# An antibody Fv against the β-sheet face of BQ2027_MB2009

The surface this Fv covers is a stretch of β-strands and neighboring loops on the cellulose/chitin binding protein BQ2027_MB2009 from Mycobacterium bovis. Exposed tryptophans lie there among arginines and small polar side chains. All structures here are computed, and each verdict comes from a prediction of the interface, not a binding measurement.

Target sequence: ATARATLSVTSTWQTGFIARFTITNSSTAPLTDWKLEFDLPAGESVLHTWNSTVARSGTHYVLSPANWNRIIAPGGSATGGLRGGLTGSYSPPSSCLLNGQYPCT

Starting Fv: VH: QVQLVQSGAEVKKPGSSVKVSCKASGGTFSDFDINWVRQAPGQGLEWMGGIIFPSGTPNYAQKFQGRVTITADKSTSTAYMELSSLRSEDTAVYYCARPDEDRYSDIYTLDVWGQGTTVTVSS VL: QSVLTQPPSASGTPGQRVTISCSGSSSNIGSNGVNWYQQLPGTAPKLLIYDVDKRPSGVPDRFSGSKSGTSASLAISGLQSEDEADYYCAAEDDSLGGLVFGGGIKLTVL

The two are predicted to dock like this:
């Protein structure tokens, strides 16, 4: 695999959650302009992100790099997170893809 | 604007415990993080741990695991840090700090700081 | 020993540009953003730079931050006597699972 991403919850409470992502470049070339996309179920939303910016279309979200982690060197990684809004029970994100191509692990 | 107001200075004997409070005033937030950072005289800043306020979920620096307990009381908007089995090297100023939720979503960006609580451990 | 490494001191004269370094690893600065804190004598630390290169409201634009690889820098242009303070870098560390600080650097304005 040339690149992979993880997206996992680290904390939940009645009205929100924290999730973390890591994007790892296992290739021999720089990984540039990565994006991480996923769907959240009804009752969940992204309120803020760090080390990335976020765009929303309905229940679909796309995280794009910050200006300083746009390029991930070979063997390197970029890590960040999000604070989500929550009503009801937490369910993990679905359809998680890195660069439209690699399912999150 | 939310401010963090900490409890007053403490003088403690070795082997005892100290519990420092940190009250958010000037607002009510259900969702903000509190971190505890200490600074021994003439030394640098040292993160002890933090808690996501509404969840009550603590995360501790390994150095303090087993001696520190961080808790929160949402009804009073107050966080607490308790350090047990005190030694002279625990003499320090203890700060609580948190992110500005409106601008910084990262739980470790410490924009708002309490005034500090001096804890002196001496026999 | 602090996880992030800073030189213990630096100095400059008024009007100079001074650069303060912070060295880390792939598990902290290499994969995360960097914050900088200013601490004046007898006061709580103050957030000076966040997210590598962003300034909170009220911080003059003569303070700037950057990172490259596993190292970060704070630059102060137009150095003023009130800039005499301790400066700390900070970042999340993915391996330790929390916040790490540099040892601090005492800046003297001569």

Binder residues carry H: or L: for the heavy or light chain and are numbered sequentially along each chain. Target residues have no prefix. Each mutant is built on, and compared with, the best design so far, the incumbent.

In the starting model, CDR-H2 rests against W13, H:D106 lies on W50, and CDR-L2 gathers around N67 and W68. Salt bridges join H:D33 to R83 and L:E92 to R20, while CDR-L1 and CDR-L3 both hydrogen-bond to T79.

## The H48 patch and the light-chain loops

With H:T57K/H:P58A/H:Y104F/L:S31A, predicted affinity rises. In CDR-H3, H:Y104 has no lasting contact, whereas phenylalanine settles against H48 and R83, perhaps because the ring is easier to bury without a hydroxyl. L:A31 keeps the serine's packing on S77 and its main-chain hydrogen bond to T79, which needs no side-chain hydroxyl.

In CDR-H2, H:57 only grazes S11 with either residue, and H:58 stays off the target. Elsewhere, H:I52 gains contact with I18 and L:D51 stops packing against W68. No single change can take the credit, and all four pass into the new incumbent.

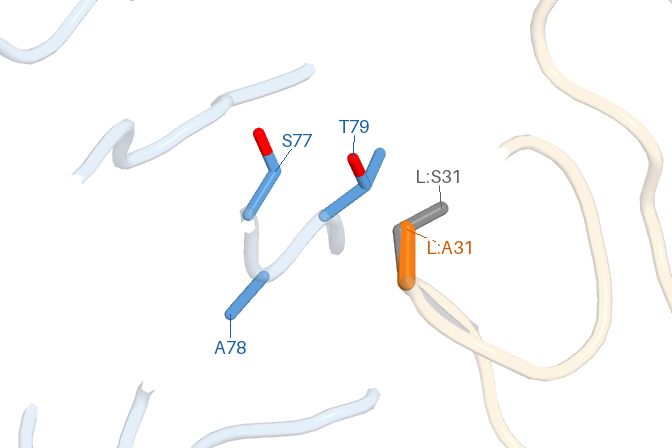
L:S31A beside S77, A78 and T79, with the old side chain gray, the new one orange and target residues blue. Only one of the repeated predictions is pictured each time, with dashes for its possible hydrogen bonds; some don't hold up in repeat predictions, and the text doesn't count them.

L:N32Y/L:E92W is a far poorer predicted binder. In the incumbent, L:N32 sits just within reach of R20, N51, W68 and T79, and L:E92 in CDR-L3 pairs with R20. The mutant cannot be placed reliably, so its contacts are unknown. Removing the charge opposite R20 and crowding two aromatic rings into this polar area are both plausible causes.

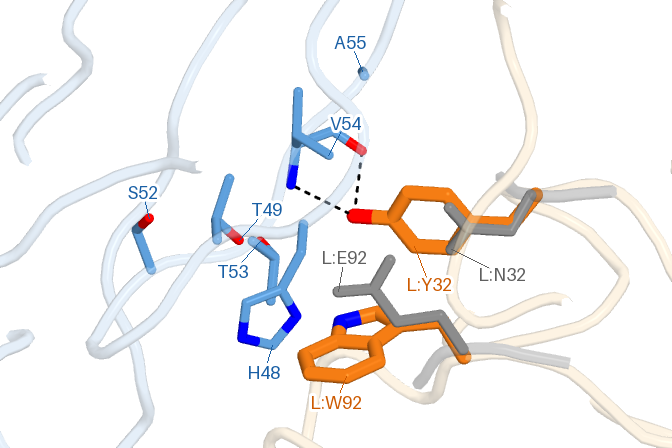
L:N32Y/L:E92W, with the old binder laid onto the new pose and H48, T49 and S52 through A55 drawn.

The prediction is essentially unchanged by H:F53I/H:F104G/L:N32Q/L:D94N. The longer L:Q32 hydrogen-bonds to N51 and leans on T79, and L:N94 preserves the aspartate's hold on T79. Against that, glycine at H:104 gives up the ring's packing on H48 and R83, and L:A31 loses S77. H:53 is out of contact either way. Gains and losses may cancel, or each may be small, and the incumbent stays.

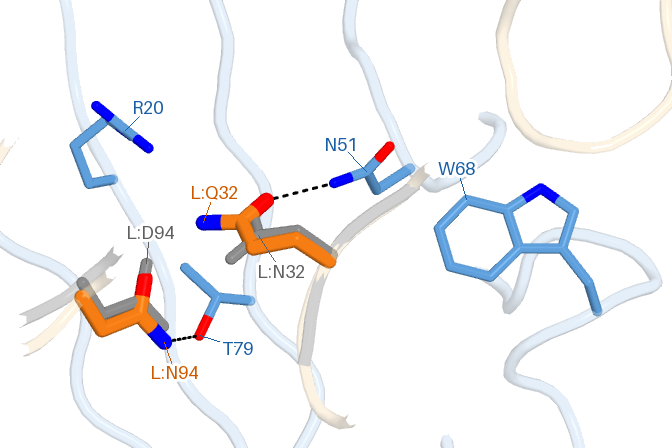
L:N32Q and L:D94N among R20, N51, W68 and T79.

L:G33Q alone comes out level with the incumbent. Glycine at this CDR-L1 position only brushes N51 and W68, while glutamine hydrogen-bonds to the former and lies against the latter. Meanwhile, a backbone hydrogen bond between L:D51 and W68 disappears, so filling the space may just trade one interaction for another. The change is not kept here.

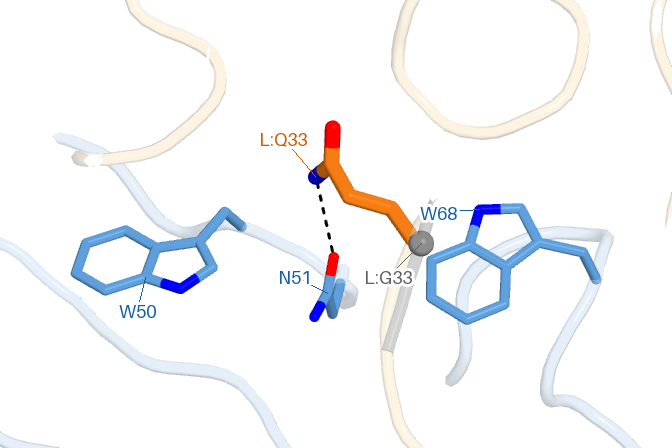
L:G33Q next to W50, N51 and W68.

## R83 and the surface from W50 to T79

H:D33V is computed to be slightly unfavorable. The CDR-H1 aspartate forms a salt bridge with R83, and the uncharged valine finds no regular partner. Other contacts appear, with H:D31 hydrogen-bonding to W13 and L:D94 packing and pairing with R20. These may soften the loss, but the aspartate is retained.

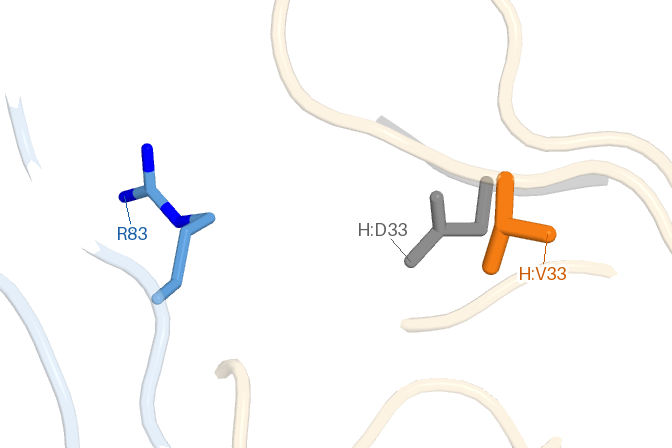
H:D33V opposite R83.

H:D106Y/L:G33Q comes out slightly ahead in the prediction. Both residues at H:106 lie against W50, though an aromatic ring is generally a better neighbor for an indole than a carboxylate, which is costly to strip of water. L:Q33 again engages N51 and W68, and L:D51 again loses its backbone bond. H:S105 now meets H48 and bonds to the T49 backbone, L:D94 gains a salt bridge to R20, and H:F104 slips off H48.

Since L:G33Q alone is neutral on the same background, the tyrosine probably supplies the edge, although it may need the glutamine to do so. Both changes are carried forward.

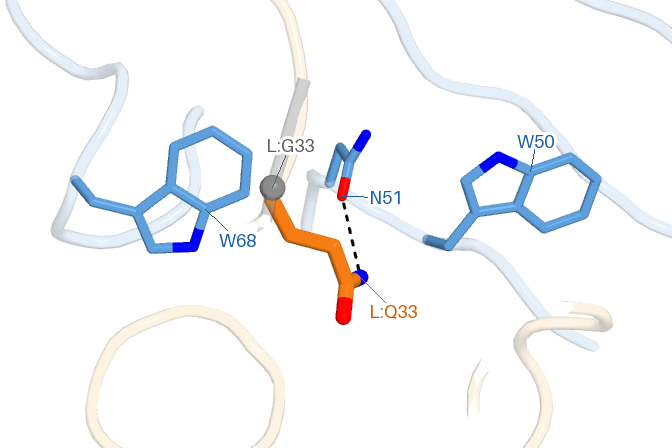
L:G33Q shown with W50, N51 and W68.

Predicted affinity falls sharply for L:Q33M/L:D94S. Methionine spreads over W50, N51 and W68 but lacks the amide that bonds to N51. The short serine at L:94 loses the R20 salt bridge along with the hydrogen bond and packing at T79. CDR-L1 adds hydrogen bonds to T79, while H:S55 leaves W13 and H:S105 lets go of T49. Lost polar contacts are a likely cause, but the blame cannot be divided between the two changes.

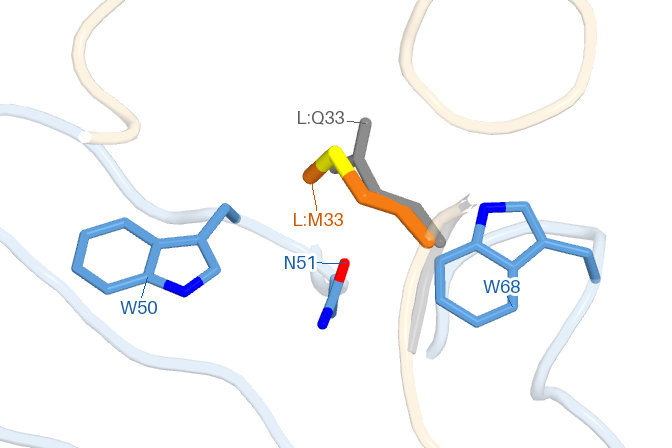
L:Q33M against W50, N51 and W68.

H:F53I/L:A31S/L:Q33G/L:G97D makes no appreciable difference to the prediction. CDR-L1 returns to its starting sequence: L:S31 keeps the main-chain bond to T79 without packing on S77, and L:G33 merely skims N51 and W68. Neither H:53 nor L:97 engages the target before or after. The L:D94 salt bridge and the H:S105 bond to T49 go, but H:F104 returns to H48 and R83, and H:D31 gains a backbone hydrogen bond with R83, which may compensate. The incumbent stands.

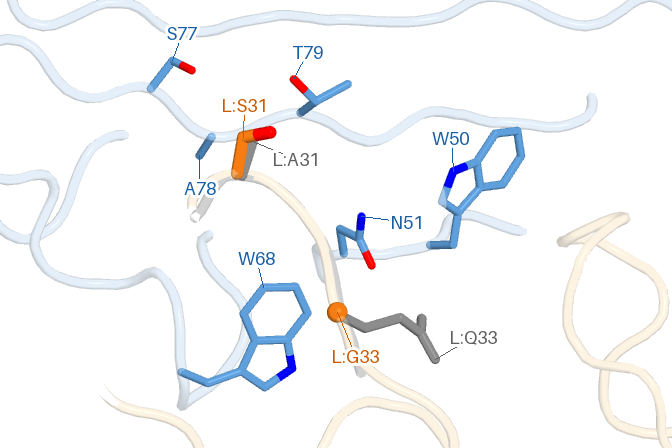
L:A31S and L:Q33G with W50, N51, W68 and the S77 to T79 strand.

On its own, L:D94N is computed to be neutral and is not adopted. Asparagine gives up the salt bridge to R20 but, being similar in shape, still bonds to T79 and packs against it. H:D31 picks up contacts with W13, and H:S105 exchanges its bond to T49 for one to R83. The charge at L:94 therefore looks dispensable. If serine contributes to the earlier drop, losing T79 is the likelier reason.

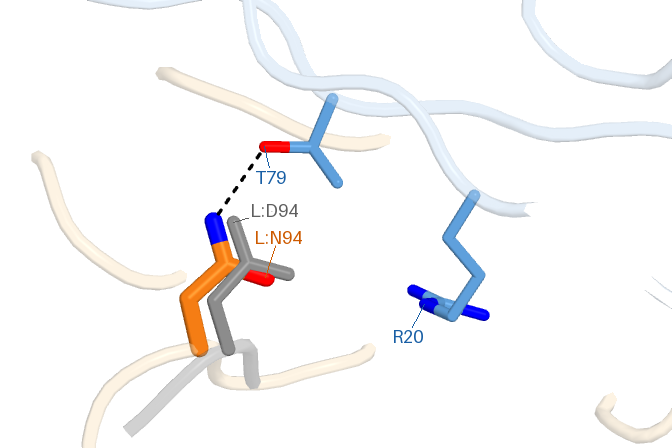
L:D94N near R20 and T79.

## CDR-H3 and CDR-H2, from H48 to W13

H:S105Q leaves predicted affinity about where it is. Serine touches H48 and bonds to the T49 backbone, whereas glutamine reaches both H48 and R83, with packing and hydrogen bonds to each. H:D31 also bonds to R83 and H:F104 regains H48, while the L:D94 salt bridge is lost. New polar contacts may do little more than replace bonds to water, and the serine stays.

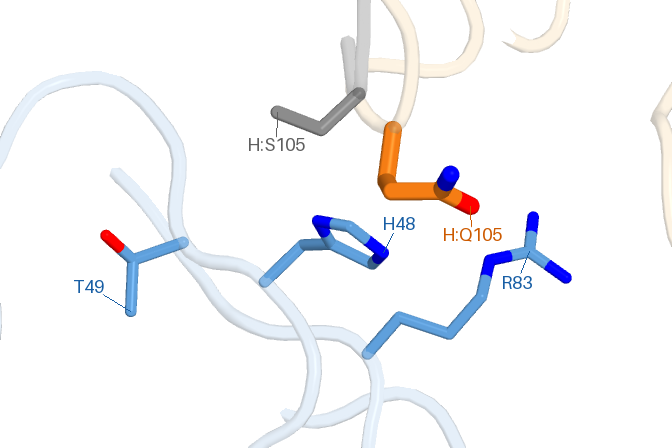
H:S105Q with H48, T49 and R83.

H:F104L is neither a better nor a poorer predicted binder. In this incumbent the phenylalanine has no persistent contact, and leucine only grazes H48 and R83, so there seems to be little at stake. The H:S105 bond to T49 drops out at no evident cost, and phenylalanine remains.

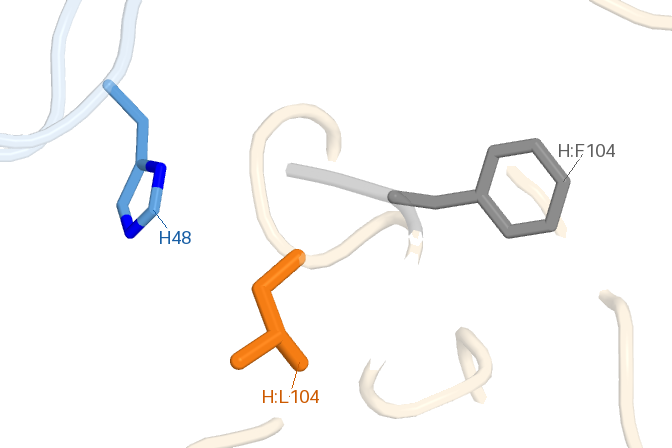
H:F104L beside H48.

H:F53I by itself is predicted to stabilize the complex slightly, and it joins the incumbent. Neither side chain holds on to the target, so direct contacts do not explain the gain. H:D31 acquires a backbone hydrogen bond with R83 and H:F104 rests on H48 again, which could reflect a small adjustment of the loops. Such a modest effect could be masked in the two earlier mutants that contain this change.

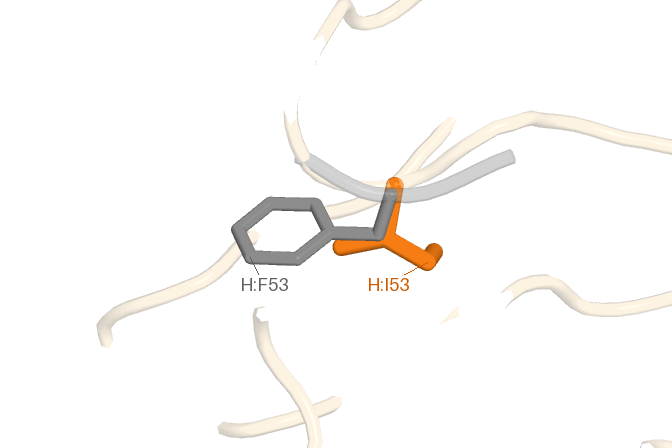
H:F53I, with no target residue close enough to be drawn.

The prediction hardly moves with H:F104Q, and the incumbent is kept. Glutamine loses the ring's contact with H48 and finds no replacement, and the H:D31 bond to R83 also goes. Together with the glycine and leucine mutants, this suggests that H:104 is tolerant. It also cautions against crediting the first mutant's gain to phenylalanine packing.

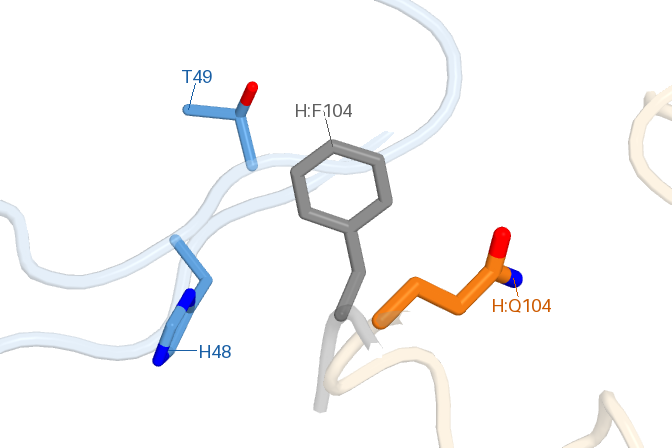
H:F104Q near H48 and T49.

H:P54D/H:R103I comes out far behind in the prediction. H:P54 lies against W13. Aspartate still touches that ring, and adds packing on Q14 and hydrogen bonds to Q14 and T15, but the whole Fv shifts. New bonds form to H48, N51 and R20, while the H:D33 salt bridge to R83, the H:I52 contact with I18 and the H:S55 bond to S11 are lost.

Proline may help hold CDR-H2 in a shape that suits this surface. However, H:R103I could act indirectly, even though neither residue there contacts the target. In either case, extra hydrogen bonds do not rescue the shifted pose.

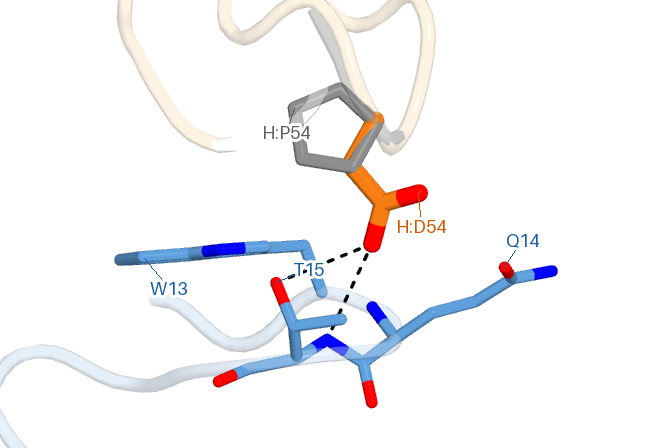
H:P54D with W13, Q14 and T15, the old binder laid onto the new pose.

H:P54M/H:S105D/H:Y106L/L:A31E is predicted to destabilize the complex severely. The original residues meet W13, H48, W50 and the S77 to T79 strand, respectively, so much of the interface is disturbed at once. No trustworthy pose emerges from which to read new contacts. Losing the rigid proline, losing the aromatic ring and placing two carboxylates at packed sites could each contribute.

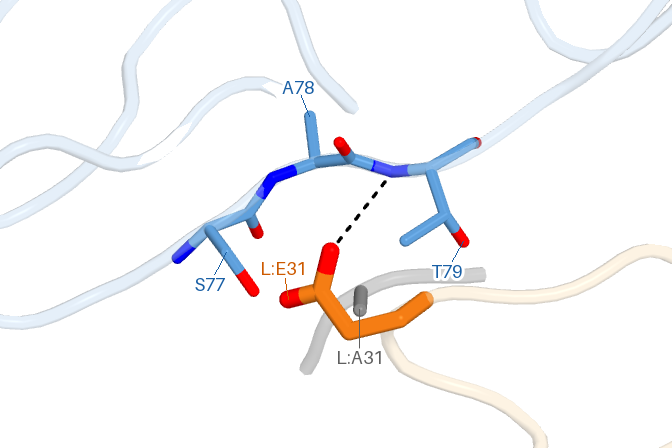
L:A31E beside S77, A78 and T79.

## The whole interface

The best design overall is the incumbent produced by the single H:F53I change. It carries H:F53I/H:T57K/H:P58A/H:Y104F/H:D106Y/L:S31A/L:G33Q, is a far better predicted binder than the start, and has a confidently modelled interface.

Final Fv: VH: QVQLVQSGAEVKKPGSSVKVSCKASGGTFSDFDINWVRQAPGQGLEWMGGIIIPSGKANYAQKFQGRVTITADKSTSTAYMELSSLRSEDTAVYYCARPDEDRFSYIYTLDVWGQGTTVTVSS VL: QSVLTQPPSASGTPGQRVTISCSGSSSNIGANQVNWYQQLPGTAPKLLIYDVDKRPSGVPDRFSGSKSGTSASLAISGLQSEDEADYYCAAEDDSLGGLVFGGGIKLTVL

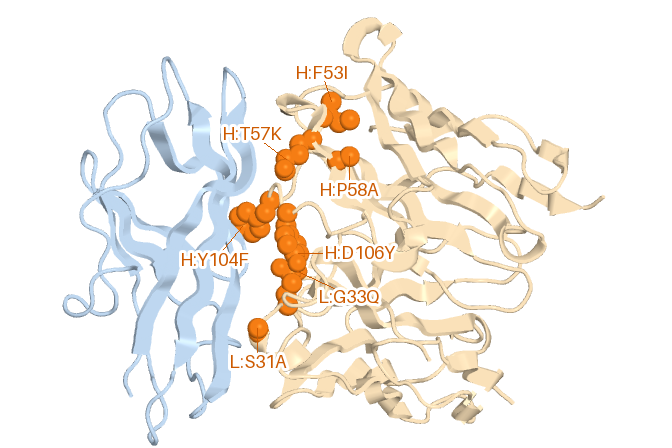
The whole final complex, with the target pale blue, the binder pale orange and side chains that differ from the start as orange spheres.

The predictions favor a binder that covers the exposed tryptophans. That means compact H:P54 and H:S55 on W13, with hydrophobic H:I52 on nearby I18, and an aromatic H:106 on W50. At W68, L:V52 and framework L:K67 supply packing while L:D51 and L:D53 hydrogen-bond to that loop, although these positions are not varied here.

Acidic residues appear to suit the arginines, modestly so for H:D33 at R83 and less certainly for L:E92 at R20, which is only changed in combination. Along T79, the favored designs have a small residue at L:31 bonding through its backbone, and aspartate or asparagine at L:94. Glutamine or glycine serves at L:33, H:104 accepts varied side chains, and isoleucine is slightly preferred at H:53.

The combinations to avoid, by these predictions, are bulky aromatics at L:32 and L:92, methionine at L:33 with serine at L:94, and replacement of H:P54 alongside changes in CDR-H3. Added contacts are a poor guide unless the existing pose survives them.